# Fitting a nanobody to ribosomal protein uS15

How do you cover a surface where greasy side chains sit among positive charges? This site on small ribosomal subunit protein uS15 mixes leucine, valine and isoleucine with arginine and lysine, mostly on helices. Burying hydrocarbon generally pays, but taking water away from a charge costs energy unless something replaces it.

Target sequence: MSITAERKTELIQEYATKPNDTGSPEVQVAILSERIANLTEHFKDHGKDNHSRRGLLKLVSTRRRLLDYVKTVDDARYKALIEKLGLRR

Starting nanobody (VHH): EVQLQASGGGLVQAGGSLRLSCAASRSVSSMLAMGWYRQAPGKQRELVASIFRDGGTDYPDSVKGRFAISRDNAENTVYLQMNSLKPEDTAVYYCNTIDENFEDFWGQGTQVTVSS

Structure prediction before any mutation:
């Protein structure tokens, strides 16, 4: 499930930790979260495709890896990011 | 928050079987997906079985036909039946769930060791 260039730009602007931030863990997690949501909406309409299920699980696993990294290097950044994403820890 | 407790690991000879259990602190019937992963020393964590809320299951080729994931909604437990075990299946096995808000929760691992 793709994400539009406009939506990606919005997420980068919202989650950027500094000017020109296009690749920080915060930005990457935000983009992953949007892709997870879009892929889940696809399931509602198109049934039970194992390729799409594997894709969803890979996105979730990648997001967890990035979140764990942020938690390891800076717990305060991790907590702020989780709160902004609306994730319950 | 969902707490997961994995159990059933141990030492088994090649060709043998083990059944792993993952007890959840909340209803498993409401989870979007549940899965088993494994990680051998020096290797990346890999998915070995998944089950979605609609009952759909999937496995990588390395375990297909040998591993089977199932769930018991009454016991709030997910199982991994592992048959025809090989030494390369030796790893720490982790269960996880993904809830309706797409948040992931992970259990502590259980060690599986397959001797030749």
């Amino acid at each position: 499930m793709s994400i539009t260039a406009e939506r990606k730009t919005e997420l980068i602007q919202e989650y950027a930790t500094k000017p020109n931030d296009t690749g920080s863990p915060e930005v990457q997690v935000a983009i992953l979260s949007e892709r997870i949501a879009n892929l889940t909406e696809h399931f509602k309409d198109h049934g039970k495709d194992n390729h799409s299920r594997r894709g969803l699980l890979k996105l979730v696993s990648t997001r967890r890896r990035l979140l764990d990294y942020v938690k390891t290097v800076d717990d305060a950044r991790y907590k702020a990011l989780i709160e902004k994403l609306g994730l319950r820890r | 928050e969902v707490q997961l407790q994995a159990s059933g690991g141990g030492l088994v000879q090649a060709g043998g079987s083990l059944r792993l259990s993952c007890a959840a602190s909340r209803s498993v019937s409401s989870m979007l997906a549940m899965g088993w992963y494994r990680q051998a020393p020096g290797k990346q964590r890999e998915l070995v079985a998944s089950i979605f809320r609609d009952g759909g299951t999937d496995y990588p080729d390395s375990v297909k036909g040998r591993f089977a994931i199932s769930r018991d909604n009454a016991e709030n437990t997910v199982y991994l039946q592992m048959n025809s075990l090989k030494p390369e299946d030796t790893a720490v096995y982790y269960c996880n769930t993904i809830d309706e808000n797409f948040e992931d929760f992970w259990g502590q691992g259980t060690q599986v060791t397959v001797s030749s």

Every binding verdict here comes from a prediction about a computed structure, and nothing is measured. In each round, a script mutates the baseline, meaning the best design so far. Mutations are always in the binder, and numbering runs sequentially along each chain, without an antibody scheme.

## CDR2 and the target's basic side chains

We start with D58Y. The binder's Asp58 rests against target Asn50 and forms a salt bridge with target Arg54. Following the mutation, the predicted complex is about equally stable, so Asp58 stays. Tyrosine lies against that arginine and hydrogen-bonds to it, which may offset the lost charge pair.

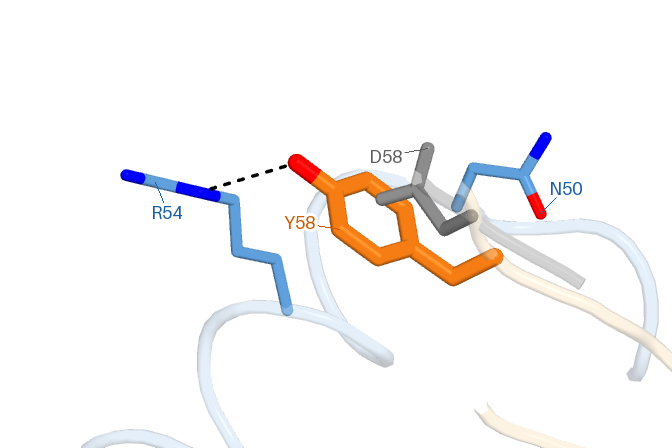
D58Y near target Asn50 and Arg54, with the old side chain gray, the new one orange and target residues blue. These views use one predicted model apiece and draw its polar contacts as dashes; a bond that most other predictions lack is treated as absent in the text.

D54Y replaces an aspartate that touches target Lys48 and pairs with target Arg53. This variant should bind about as well as the baseline, and it is not kept. The ring contacts target Phe43 and Lys44 instead, apparently an even trade of charge pairing for packing.

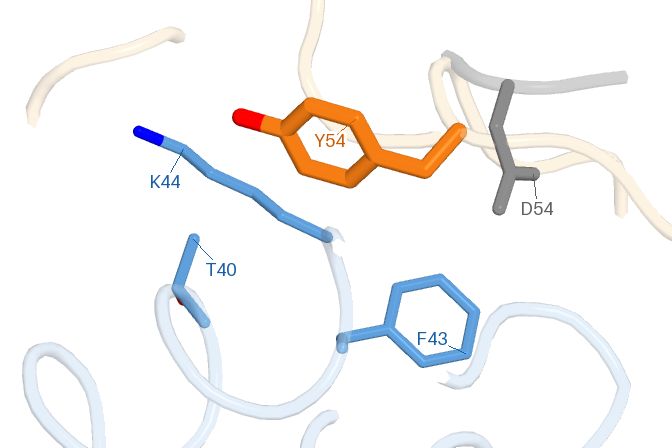
D54Y with target Thr40, Phe43 and Lys44, the old binder laid onto the new pose.

## CDR3 and its neighbours

Next is I98L, at a CDR3 residue that sits against target Val60. Predicted affinity goes up, and Leu98 joins the baseline. Leucine keeps that contact and also reaches target Leu56. Branching one carbon farther from the backbone probably fits this aliphatic patch better.

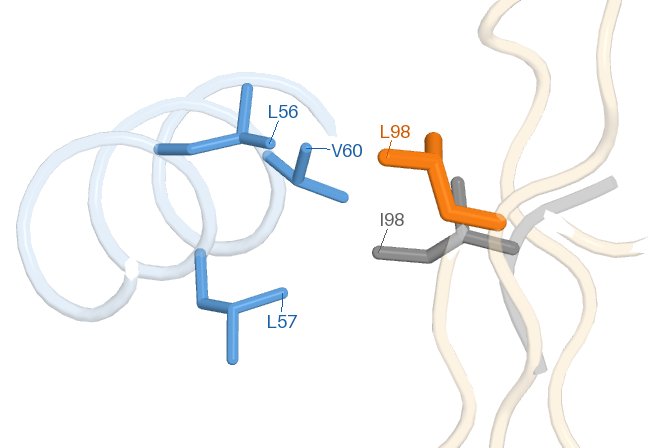
I98L beside target Leu56, Leu57 and Val60.

D58S/L98S/F102L changes the aspartate at target Asn50 and Arg54, the leucine at target Leu56 and Val60, and a phenylalanine lying across target Ile36, Ala37 and Thr40. The variant is predicted to associate far less readily and is dropped. No reliable pose emerges. Shrinking all these side chains plausibly removes too much contact, but no single mutation can be blamed.

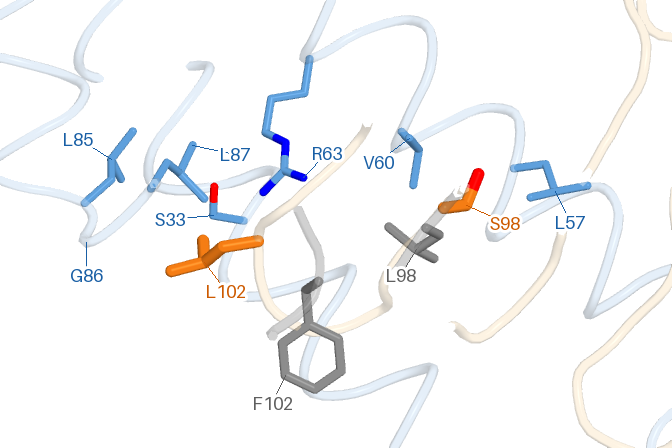
F102L and L98S laid onto the earlier pose, near target Leu57, Val60, Arg63 and Leu87.

F102Q changes that phenylalanine alone, at a position that also makes a backbone hydrogen bond to target Arg63. The variant is modelled to bind more tightly and becomes the baseline. Glutamine keeps the hydrogen bond and still touches target Ile36 and Thr40, though not Ala37, while binder Leu32 now reaches target Thr40. A slimmer, polar side chain may let the loops settle better here.

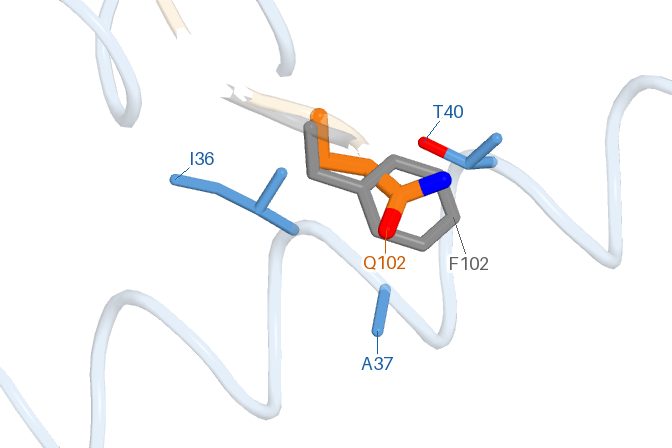
F102Q against target Ile36, Ala37 and Thr40.

E103K reverses a charge at the target's tail, where the glutamate touches Leu87, pairs with Arg88 and hydrogen-bonds to the backbone of Arg88 and Arg89. Following the mutation, the computed complex is about as stable, so the baseline stands. Lysine loses the salt bridge but retains target Leu87 and the bond to the Arg88 backbone. Those contacts may matter more than charge.

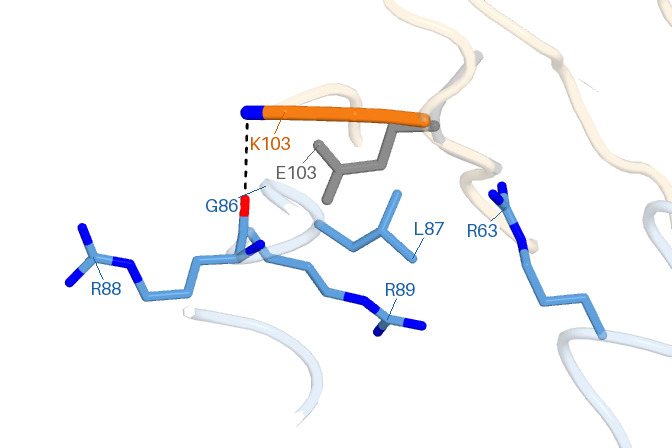
E103K beside target Arg63, Leu87, Arg88 and Arg89.

In F52E/D104E/F105Y, the outgoing Phe52 covers target Arg53, Leu56 and Leu57. Binder Asp104 touches target Val60 and pairs with target Arg63 and Arg64, and binder Phe105 leans on target Arg89. This variant should bind far less tightly and is discarded. Its position on the target is uncertain. A carboxylate facing leucines is a reasonable suspect, but this round does not isolate it.

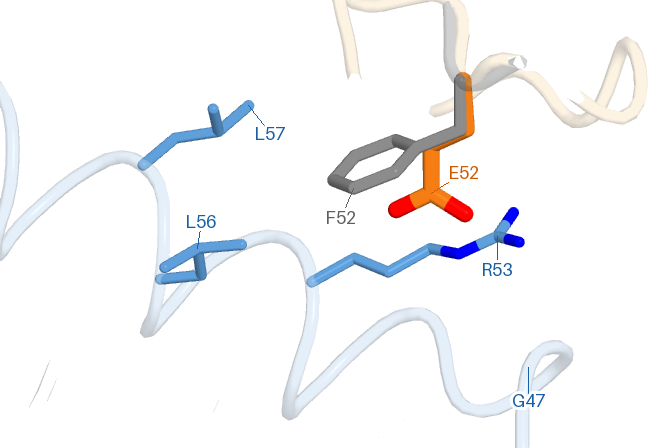
F52E laid onto the earlier pose, near target Arg53, Leu56 and Leu57.

## The aliphatic patch and its rim

S50Y enlarges a CDR2 serine that only grazes target Leu57. Predicted affinity falls sharply, so serine stays. Tyrosine does contact that leucine, but binder Phe52 loses target Leu56 and binder Asp58 loses its packing against target Asn50. The ring probably crowds its neighbours out of place.

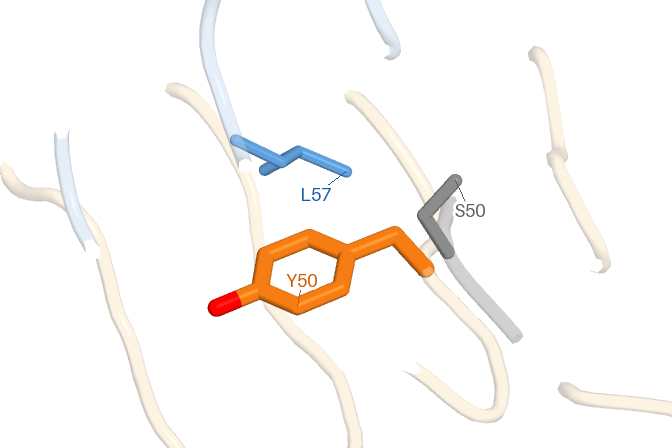
S50Y next to target Leu57.

Q102E puts a charge on the side chain touching target Ile36 and Thr40. The variant is expected to associate less readily, and glutamine is retained. Glutamate keeps the local contacts and adds target Ala37, although binder Asp58 slips off target Asn50. Its packing partners are uncharged, so the cost of dehydrating a carboxylate may go unpaid.

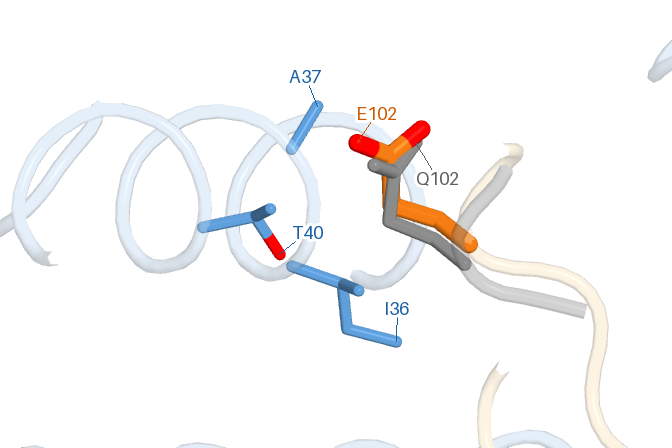
Q102E with target Ile36, Ala37 and Thr40.

L98M swaps the leucine on target Leu56 and Val60 for an unbranched chain. The variant is modelled to bind far less tightly and is not kept. Methionine touches the same residues, but the salt bridges from binder Glu103 to target Arg88 and binder Asp104 to target Arg63 disappear, as does binder Trp106's contact with target Arg64. Leucine's shape may help position the rest of CDR3.

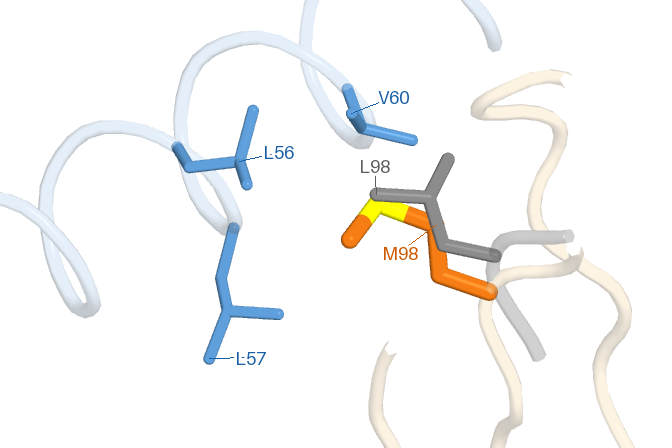
L98M against target Leu56, Leu57 and Val60.

D104R replaces the aspartate that sits on target Val60 and pairs with target Arg63 and Arg64. Following the mutation, the predicted complex is much less stable, so Asp104 stays. There is no dependable pose to inspect, but repulsion between the arginines is the likely cause.

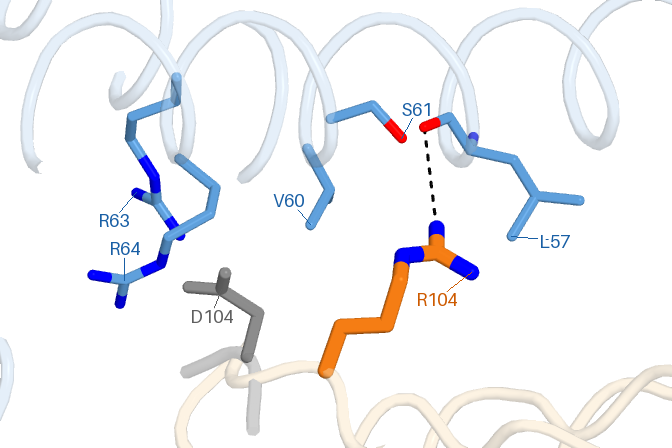
D104R near target Val60, Ser61, Arg63 and Arg64.

L32F enlarges the CDR1 residue touching target Thr40. This variant should bind about as well as the baseline, which is unchanged. The ring adds target Phe43 and Leu56, while binder Phe52 trades target Leu57 for Phe43 and binder Asp58 leaves target Asn50. The gains and losses may simply cancel.

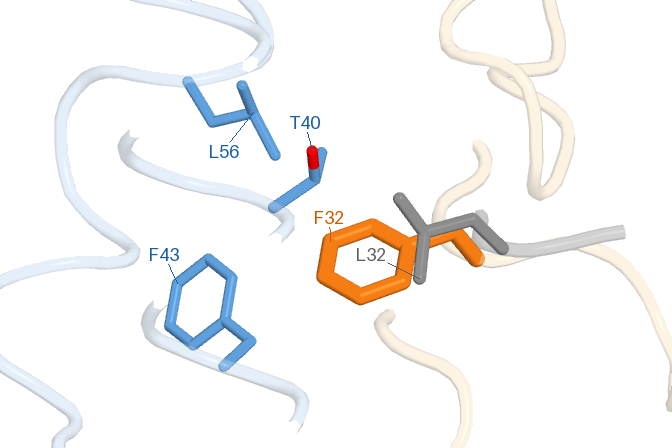
L32F among target Thr40, Phe43 and Leu56.

## From the CDR2 contacts to the target's tail

D58L/E103K/F105D changes the aspartate at target Asn50 and Arg54, the glutamate paired with target Arg88, and the phenylalanine on target Arg89. Predicted affinity rises, and all three mutations enter the baseline.

Binder Leu58 lies against target Asn50, Arg53 and Arg54. Binder Lys103 touches target Leu87 but sits near the like charge of target Arg89, and binder Asp105 has no consistent partner. Arginine has a hydrocarbon stem that leucine can cover, which could explain the gain. Still, some contacts elsewhere are lost, and only E103K has been tried alone, with little effect, so the credit belongs to the set.

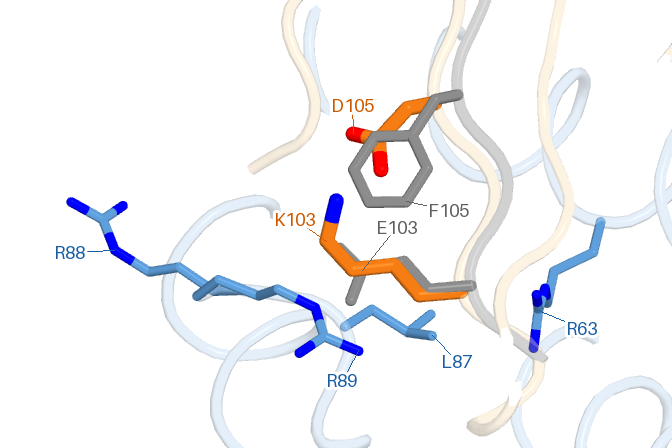
E103K and F105D with target Arg63, Leu87, Arg88 and Arg89.

G56Q adds a side chain to a CDR2 glycine that just brushes target Arg53. The variant is predicted to associate about as readily, so glycine stays. Glutamine now rests against the arginine, but the contact may be too peripheral to matter.

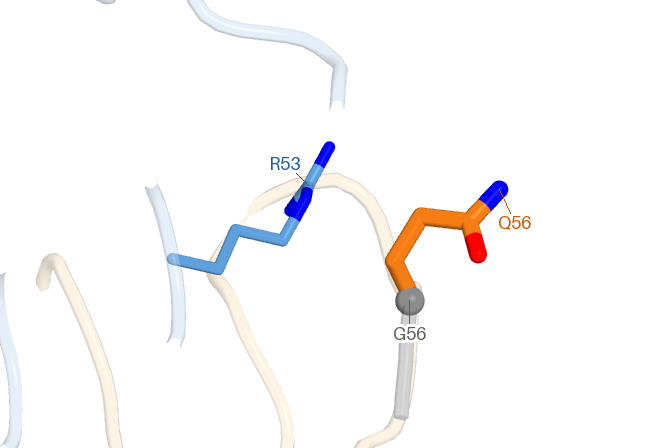
G56Q beside target Arg53.

L98M comes up again on the current baseline, where leucine still contacts target Leu56 and Val60. The variant is computed to bind less tightly and is dropped. This time methionine loses target Val60, and binder Leu32 loses target Thr40. The details differ between backgrounds, but both results suggest that shape matters here beyond hydrophobicity.

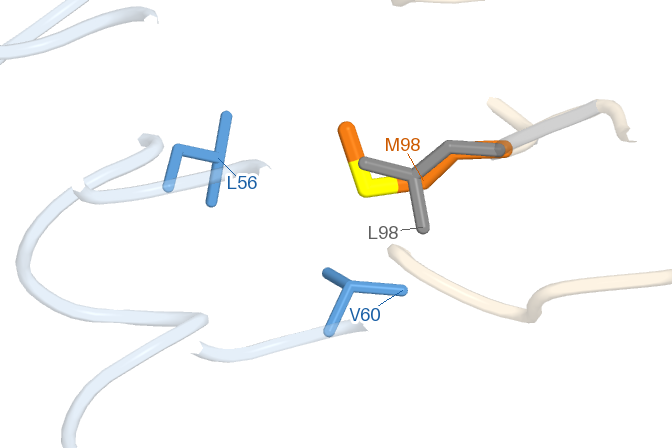
L98M with target Leu56 and Val60.

D104G removes the side chain that touches target Val60 and bridges target Arg63 and Arg64. Following the mutation, the modelled complex is far less stable, and the baseline holds. Glycine makes no lasting contact, and binder Arg45 ends up near target Arg64. Together with D104R, this suggests that the aspartate's pairing is valuable in itself, though glycine may also loosen the loop.

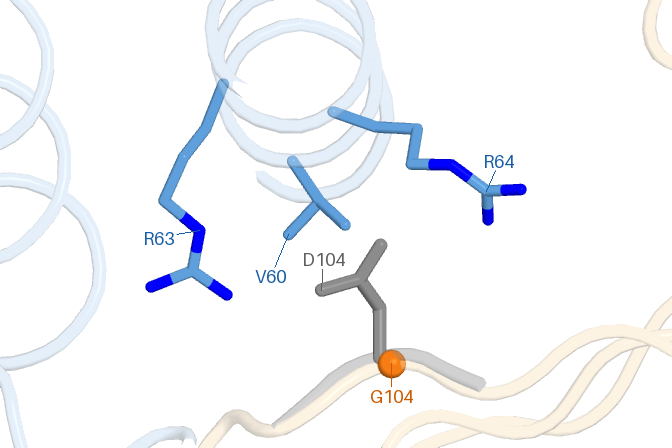
D104G near target Val60, Arg63 and Arg64.

G56Y/T57E/L58Q rewrites a stretch of CDR2. The glycine skims target Arg53, the threonine skims target Asn50 and Arg53, and the leucine covers both along with target Arg54. This variant should bind less tightly and is not kept.

Binder Tyr56 reaches target Asn50 and Arg53, binder Glu57 finds no steady partner, and binder Gln58 touches target Arg53 and Arg54, hydrogen-bonding to the latter's backbone. Binder Phe52 loses target Leu57 while other residues pick it up. These contacts do not clearly explain the decline.

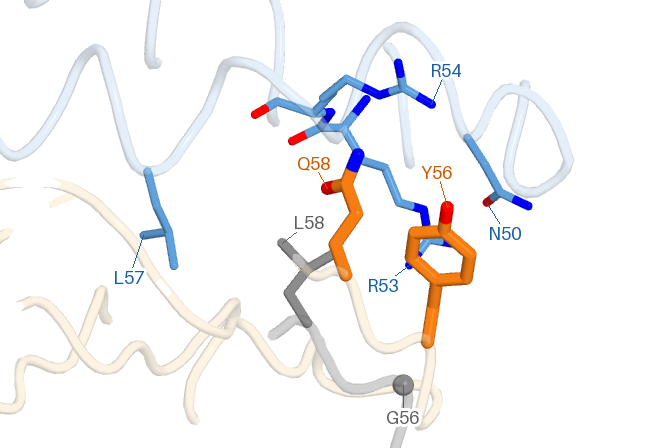
L58Q and G56Y with target Asn50, Arg53, Arg54 and Leu57.

## The whole interface

The best design carries D58L/I98L/F102Q/E103K/F105D. It has a confidently modelled interface and is predicted to bind far better than the starting nanobody.

Final sequence: EVQLQASGGGLVQAGGSLRLSCAASRSVSSMLAMGWYRQAPGKQRELVASIFRDGGTLYPDSVKGRFAISRDNAENTVYLQMNSLKPEDTAVYYCNTLDENQKDDWGQGTQVTVSS

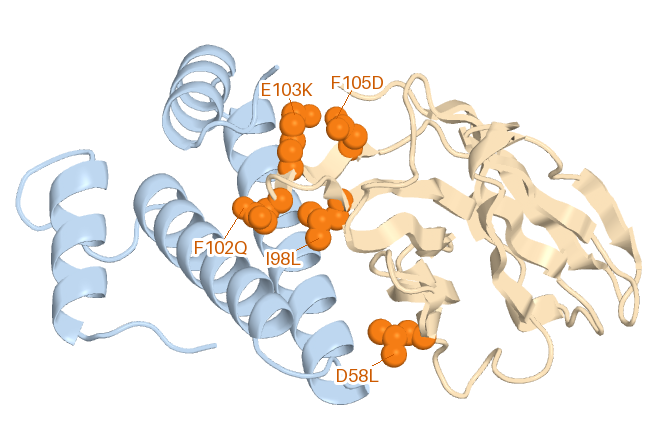
The final complex, with the target pale blue, the binder pale orange and side chains that differ from the start as orange spheres.

The predictions favor a binder that fits the target's aliphatic patch closely and pairs with the arginines beside it. In CDR3, that means leucine at 98 over target Leu56 and Val60, aspartate at 104 facing target Arg63 and Arg64, and neutral, polar glutamine at 102 against target Ile36 and Thr40.

In CDR2, the favored design keeps Phe52 over target Arg53 and Leu57 and places Leu58 along target Arg53 and Arg54, though support for both comes only from combined mutations. Binder positions 32, 54, 56 and 103 tolerate the single substitutions tried, so neither an added contact nor a lost salt bridge necessarily changes predicted binding.

The predictions argue against a bulky ring at binder position 50, methionine at 98, a carboxylate at 102, and removing or reversing the charge at 104. Even on this basic target, negative charge appears to help only when it is well placed.